The target is a dirigent protein from the grass tribe Andropogoneae.

Target sequence: MAMNPPSSIVASMAAPVPAKFTKFTFRTLYIRRTDPGSKEMSQAGRPSDQLGRRNISDCPIYDGRGSNASLVGRIQGITVQIGNAHQLVTIVFETQRLKGSTLLTNGMVTAGSDEWAIYGGTGVFAMATGIIKRKNLADRTGGNTDELSMEVFCPVFG

Starting minibinder: MSKFYNDFFGDFDEIFKELFEKVEKETGYKLINVEELTIGRDGGKVDELSATMTVSKDKEKYIIEVKAIQTKDGVKIKELKEKKL

Predicted starting complex, target first:
Amino acid sequence: MAMNPPSSIVASMAAPVPAKFTKFTFRTLYIRRTDPGSKEMSQAGRPSDQLGRRNISDCPIYDGRGSNASLVGRIQGITVQIGNAHQLVTIVFETQRLKGSTLLTNGMVTAGSDEWAIYGGTGVFAMATGIIKRKNLADRTGGNTDELSMEVFCPVFG
Amino acid sequence: MSKFYNDFFGDFDEIFKELFEKVEKETGYKLINVEELTIGRDGGKVDELSATMTVSKDKEKYIIEVKAIQTKDGVKIKELKEKKL
């Protein structure tokens, strides 16, 4: 005697997935690694090739470079040397409309320009995908600042 | 050294080189191997500097744990513990 699966299982598997997205654009944001409240810990890797050399960081993100810039959030995570330097970080937003929402990002860090994947998020950014473009701004005043722009796509259901 | 990594770590290697030179000068220990190195920063300024090293002196080997601070006048050792191997 053959048993058929419930029809609800088949119909559920056949339902179309929404393809509409809300797009968030952040034109220029700045990671300020020397500002008050920025915390980092660096540890050495293997001497011969630096495998495992890493930096753990909790750094603020501002919407400008000047003293009048507003805090947007924080970037928190790790950069580790595995051949290339790989960054695995979460951006935690602190602005009123986005407070507590996060973006999950991964990519490489180089001396020049990089792209980091946004492969997820939480809160306002639930199920987000997108891209971050990063440029290191080598700074003669003793600061180490990264400039970011981001395009974030969040699916809309309904 | 890879271009991809240089600016991210800043003066990491220079700080630890200074630490190793200071340890050798103050103790006479010679470095055999580095087991662990840590730099902590708050606001971009070093506020924690520690190392665990295998060293030698007078044909004897030791593991030492060093804690230091970075000041405007250079690295200053604050604590050194040793265990003979």

Every structure and every effect on binding described here comes from computation, not experiment.

The first step pairs F9W, in the binder's first helix, with L37Y, in its first strand. With both in place, the binder is predicted to bind better. Phe9 rested on the target's Arg53, Arg54 and Asn55. Tryptophan keeps those contacts, reaches the target's Thr79 and Ala85, and hydrogen-bonds to its Gln81, something phenylalanine's side chain cannot do. Tyr37 preserves leucine's backbone hydrogen bond and packing with target Ala44 while spreading over Ser42 and Gln43.

The larger rings probably help by covering more surface, though the pose also shifts and neither mutation can claim the credit alone. This design becomes the incumbent, the best so far and the base for the next step.

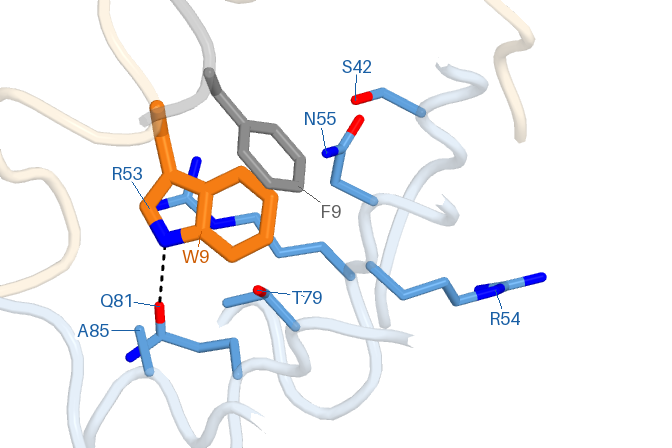
F9W beside target residues including Arg53, Asn55 and Gln81, with the old side chain in gray, the new one in orange and the target's residues in blue. Each close-up shows one of several predicted models, with close polar atoms joined by dashes; the text goes by what most predictions agree on, which may be fewer bonds.

Next come Y5L and I39L, and incorporating them is predicted to leave affinity about where it was. The binder's Tyr5, in a loop, only grazed target Arg53, and leucine finds no lasting partner. Strand position 39 bonds to target Ser42 through its backbone, which either side chain allows. The incumbent stays.

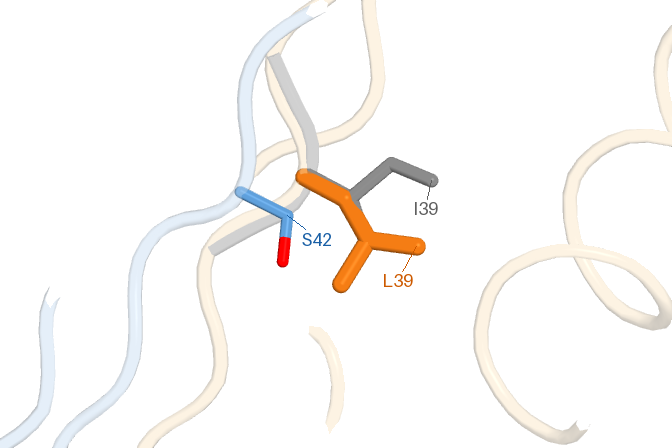
I39L next to the target's Ser42.

Taken together, F12Y and R41V appear to disfavor binding in the model. On the binder's helix, Tyr12 packs against target Ser42 and Asn55 as phenylalanine did, and adds hydrogen bonds to the target's Arg33, Glu40 and Asn55. On the strand, Val41 keeps arginine's backbone bond to that same Glu40. The new bonds may not repay the cost of taking a hydroxyl out of water, or arginine may be the better neighbor for glutamate. Both mutations are dropped.

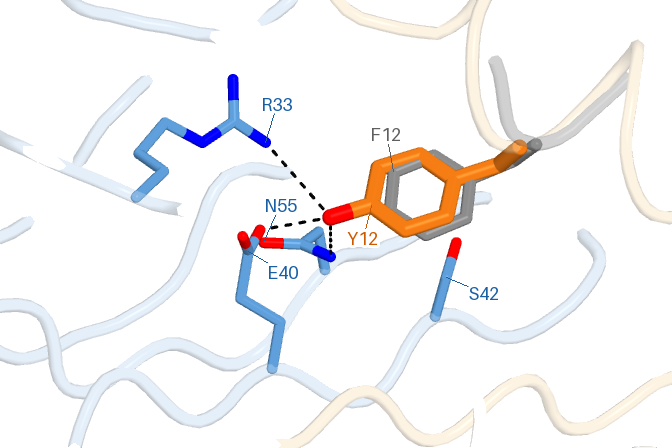
F12Y among the target's Arg33, Glu40, Ser42 and Asn55.

With W9Y and Y37E in place, the binder is expected to bind far worse. Tyr9 hydrogen-bonds to the backbone of target Arg53 and Arg54, but gives up tryptophan's contacts with Thr79, Gln81 and Ala85. Glu37 holds on to target Ala44 while losing the packing on Ser42 and Gln43, and the pose shifts. Shrinking both footprints likely explains the drop, so the incumbent keeps Trp9 and Tyr37.

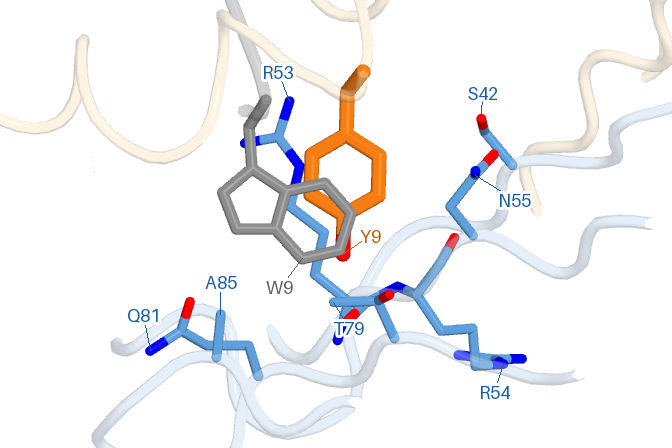
W9Y with target residues including Arg53, Arg54, Thr79 and Gln81.

Introducing F8L reduces predicted affinity. The binder's Phe8, on the helix, lies across the target's Asn55, Thr79 and Val109, whereas leucine reaches only Val109. Both side chains are hydrophobic, so the ring's breadth seems to be what matters. Phe8 stays.

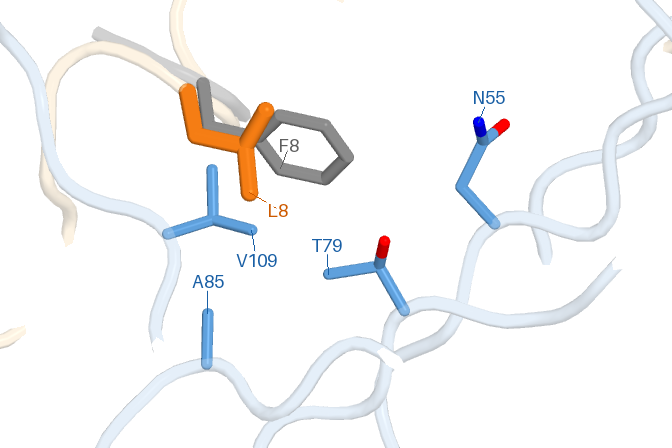
F8L near the target's Asn55, Thr79, Ala85 and Val109.

On its own, D11E appears to favor binding in the model. The binder's Asp11 hardly reached target Asn144 from the helix. Glutamate, one carbon longer, hydrogen-bonds to it and forms a salt bridge with target Arg33. Extra reach may be the benefit, and glutamate also generally suits a helix better than aspartate. Although the binder's Arg41 now sits near the like charge of Arg33, this design becomes the incumbent.

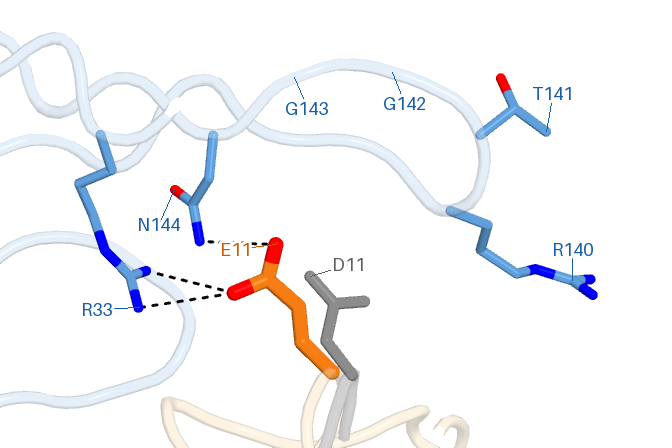
D11E with target residues including Arg33 and Asn144.

With Y29K, the binder is predicted to bind worse. Neither side chain at this binder loop position makes steady contact with the target. Elsewhere, the binder's Trp9 loses target Thr79 and its Arg41 stops packing against target Glu40. The effect may be indirect, but the contacts do not show how it arises. Tyr29 is retained.

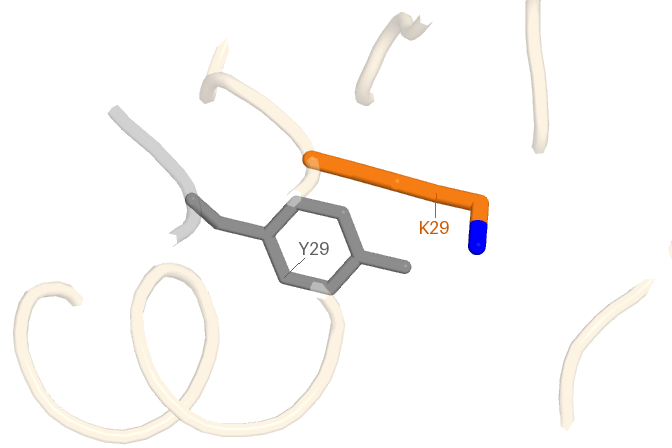
Y29K, with no target residue close enough to be drawn.

Incorporating W9G and G43V is predicted to cut affinity sharply. The model can no longer place the binder with confidence, so there are no new contacts to read. Glycine removes the whole ring that spanned the target from Arg53 to Gln81, and it tends to destabilize helices. Valine restricts a binder loop where Gly43 made a backbone bond to target Ser38. Either could be responsible, and neither is kept.

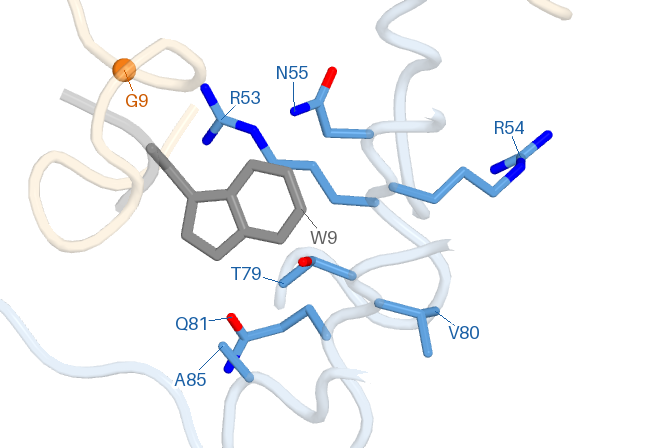
W9G with target residues including Arg53, Asn55, Thr79 and Gln81.

By itself, E11P looks roughly neutral for predicted binding. Proline gives up the salt bridge to target Arg33 and the hydrogen bond to Asn144, merely brushing Gly142 and Asn144. Other changes may compensate: the binder's Glu36 pairs with target Arg54, its Asp7 and Phe12 gain packing, and its Arg41 no longer crowds Arg33. Glutamate's bonds therefore seem replaceable, though the incumbent keeps Glu11.

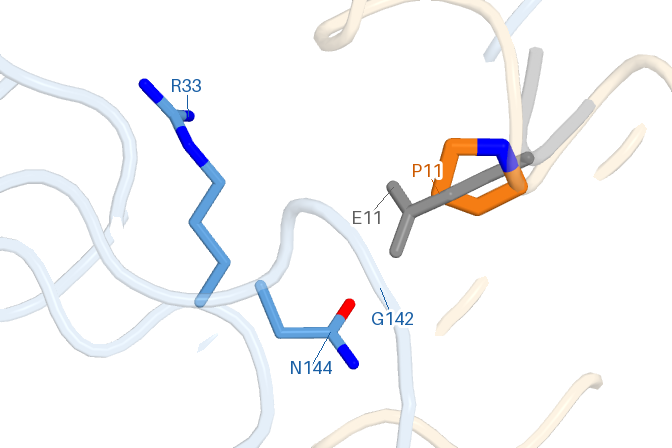
E11P near the target's Arg33, Gly142 and Asn144.

Carrying I39H and G43N, the binder is expected to bind far worse. His39 keeps the backbone bond to target Ser42 and now packs against it, while the binder's Phe12 loses that contact. Asn43 keeps the bond to target Ser38 and adds one to the backbone of Gly37. Histidine may be displacing Phe12, or the loop may need glycine's flexibility. Both mutations are discarded.

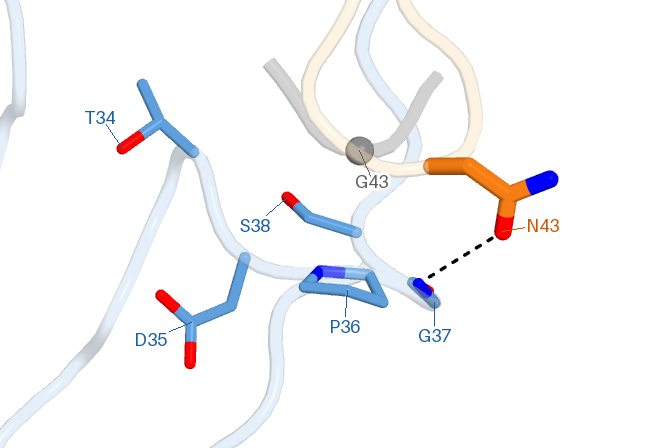
G43N beside the target's Thr34, Asp35, Pro36, Gly37 and Ser38.

Adding V34I leaves predicted affinity essentially unchanged. Valine and isoleucine alike only skim target Pro47 from the binder's first strand, so the extra carbon seems to have little to press against. The incumbent stands.

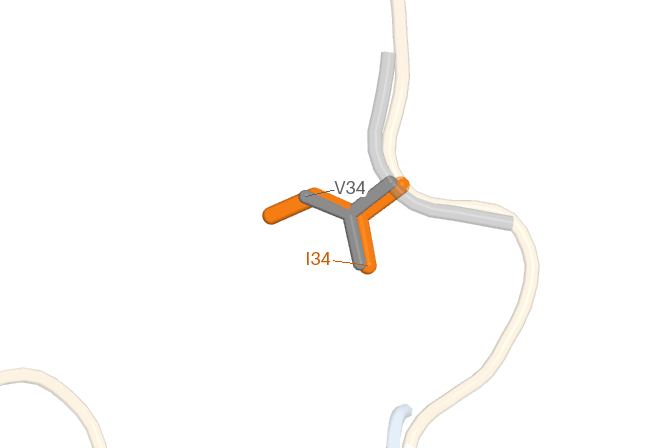
V34I, with no target residue near enough to be drawn.

As a pair, N6S and F16L appear to favor binding in the model. In the loop before the binder's helix, Asn6 grazed target Ala111, and serine lightly touches Ala85, Val109 and Thr110 as well. On the helix, Phe16 had no steady partner, while leucine just reaches target Arg53. The binder's Tyr37 also gains a hydrogen bond to Arg53. Smaller side chains may let the helix settle better, but such faint contacts do not establish a cause. Both mutations enter the new incumbent.

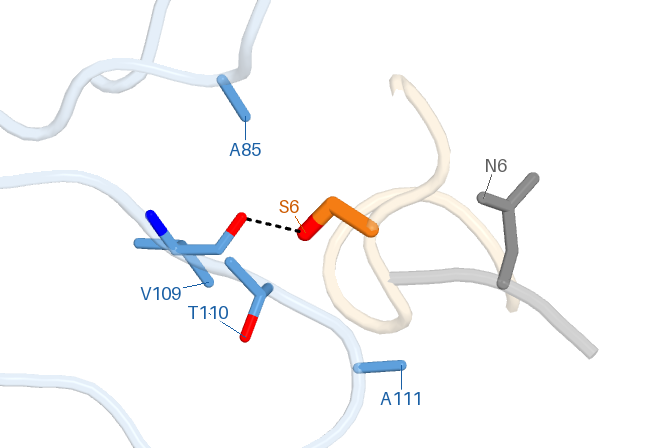
N6S near the target's Ala85, Val109, Thr110 and Ala111, with the old binder laid onto the new pose.

With K59E, the binder is predicted to bind about the same. This binder loop position has no steady contact with the target before or after, which probably explains why reversing its charge matters so little. Lys59 remains.

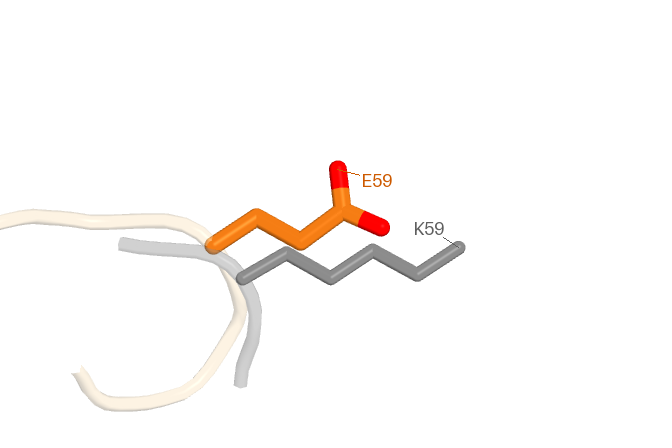
K59E, with no target residue close enough to be drawn.

Incorporating I32V and G40E, both in the binder's first strand, is expected to make little difference to affinity. Position 32 stays clear of the target, and position 40 only brushes the target's Glu40 and Met41 as either glycine or glutamate. The binder's Asn33 loses its packing on target Pro47 at no evident cost. The incumbent is unchanged.

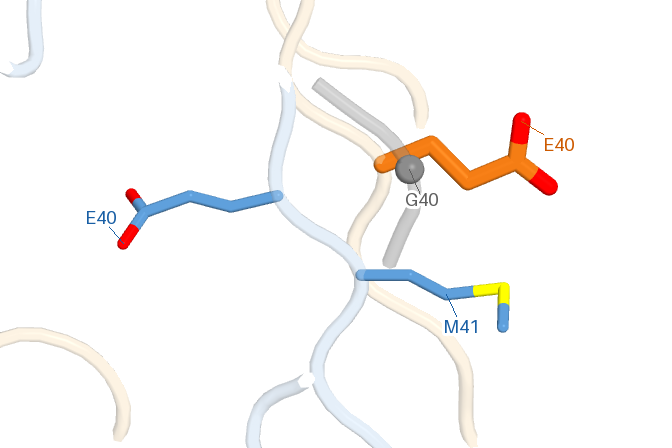
The binder's G40E beside the target's Glu40 and Met41.

Taken alone, L16E appears to disfavor binding in the model. Glutamate turns leucine's glancing contact with target Arg53 into a salt bridge, but the binder's Glu11 loses its hydrogen bond to target Asn144. Arg53 already pairs with the binder's Asp13, so a second acid may add little while bringing repulsion to the helix. Leu16 stays.

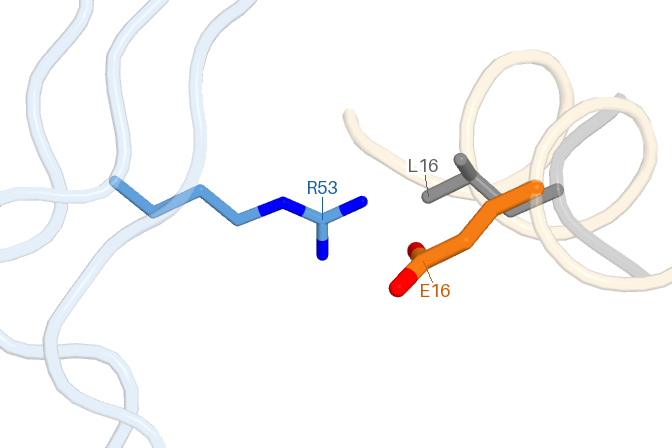
L16E next to the target's Arg53.

With D47L in place, predicted binding is about the same. Neither residue makes lasting contact with the target from the binder's second strand. The salt bridge between binder Asp42 and target Lys39 disappears without a clear penalty, and the mutation is not adopted.

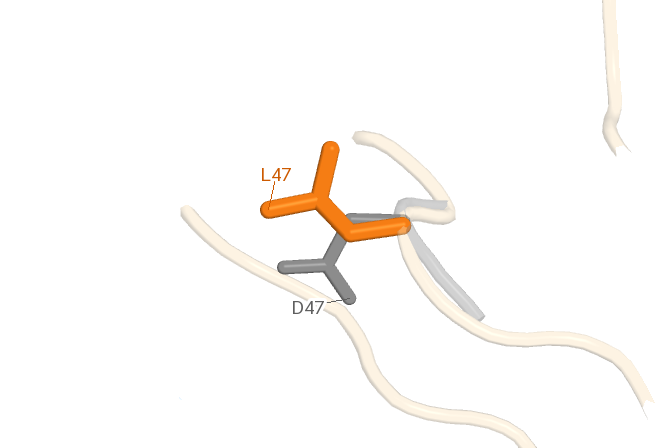
D47L, with no target residue near enough to be drawn.

The best design overall carries N6S, F9W, D11E, F16L and L37Y. It is predicted to bind far better than the starting design, and its interface is modeled with confidence.

Final minibinder: MSKFYSDFWGEFDEILKELFEKVEKETGYKLINVEEYTIGRDGGKVDELSATMTVSKDKEKYIIEVKAIQTKDGVKIKELKEKKL

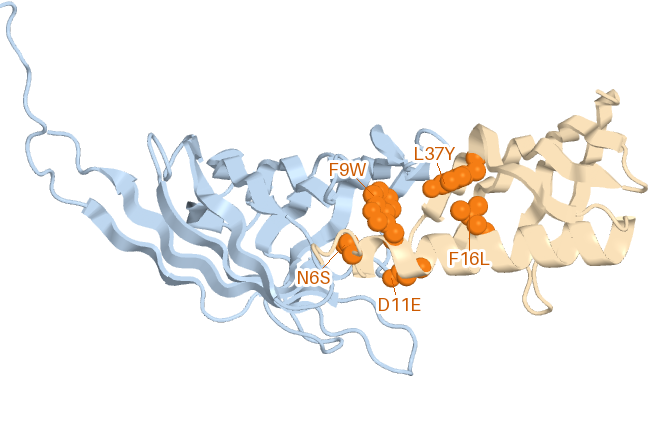
The whole final complex, with the target in pale blue, the binder in pale orange and the side chains that differ from the start as orange spheres.

For this target, the predictions favor a helix that lays broad aromatic side chains across its strands. Binder position 8 prefers phenylalanine to leucine over target Asn55, Thr79 and Val109. Tryptophan at 9 covers the target's Arg53 through Asn55 and bonds to Gln81, while phenylalanine at 12 rests on Ser42 and Asn55. Around these rings, Asp13 pairs with target Arg53, and glutamate at 11 reaches target Asn144, though proline does about as well there. Ser6 and Leu16 are favored as a pair.

Beside the helix, binder positions 37, 39, 41 and 43 make backbone bonds to the target's Ala44, Ser42, Glu40 and Ser38. The favored designs have tyrosine at 37, an aliphatic residue at 39, arginine at 41 and glycine at 43, although these positions were only changed alongside others.

The predictions argue against shrinking the rings at 8 and 9, placing glutamate at 16, or swapping Tyr29 for lysine despite its distance from the target. They also caution against chasing polar contacts for their own sake, since several designs gain a hydrogen bond or salt bridge and are still predicted to bind worse.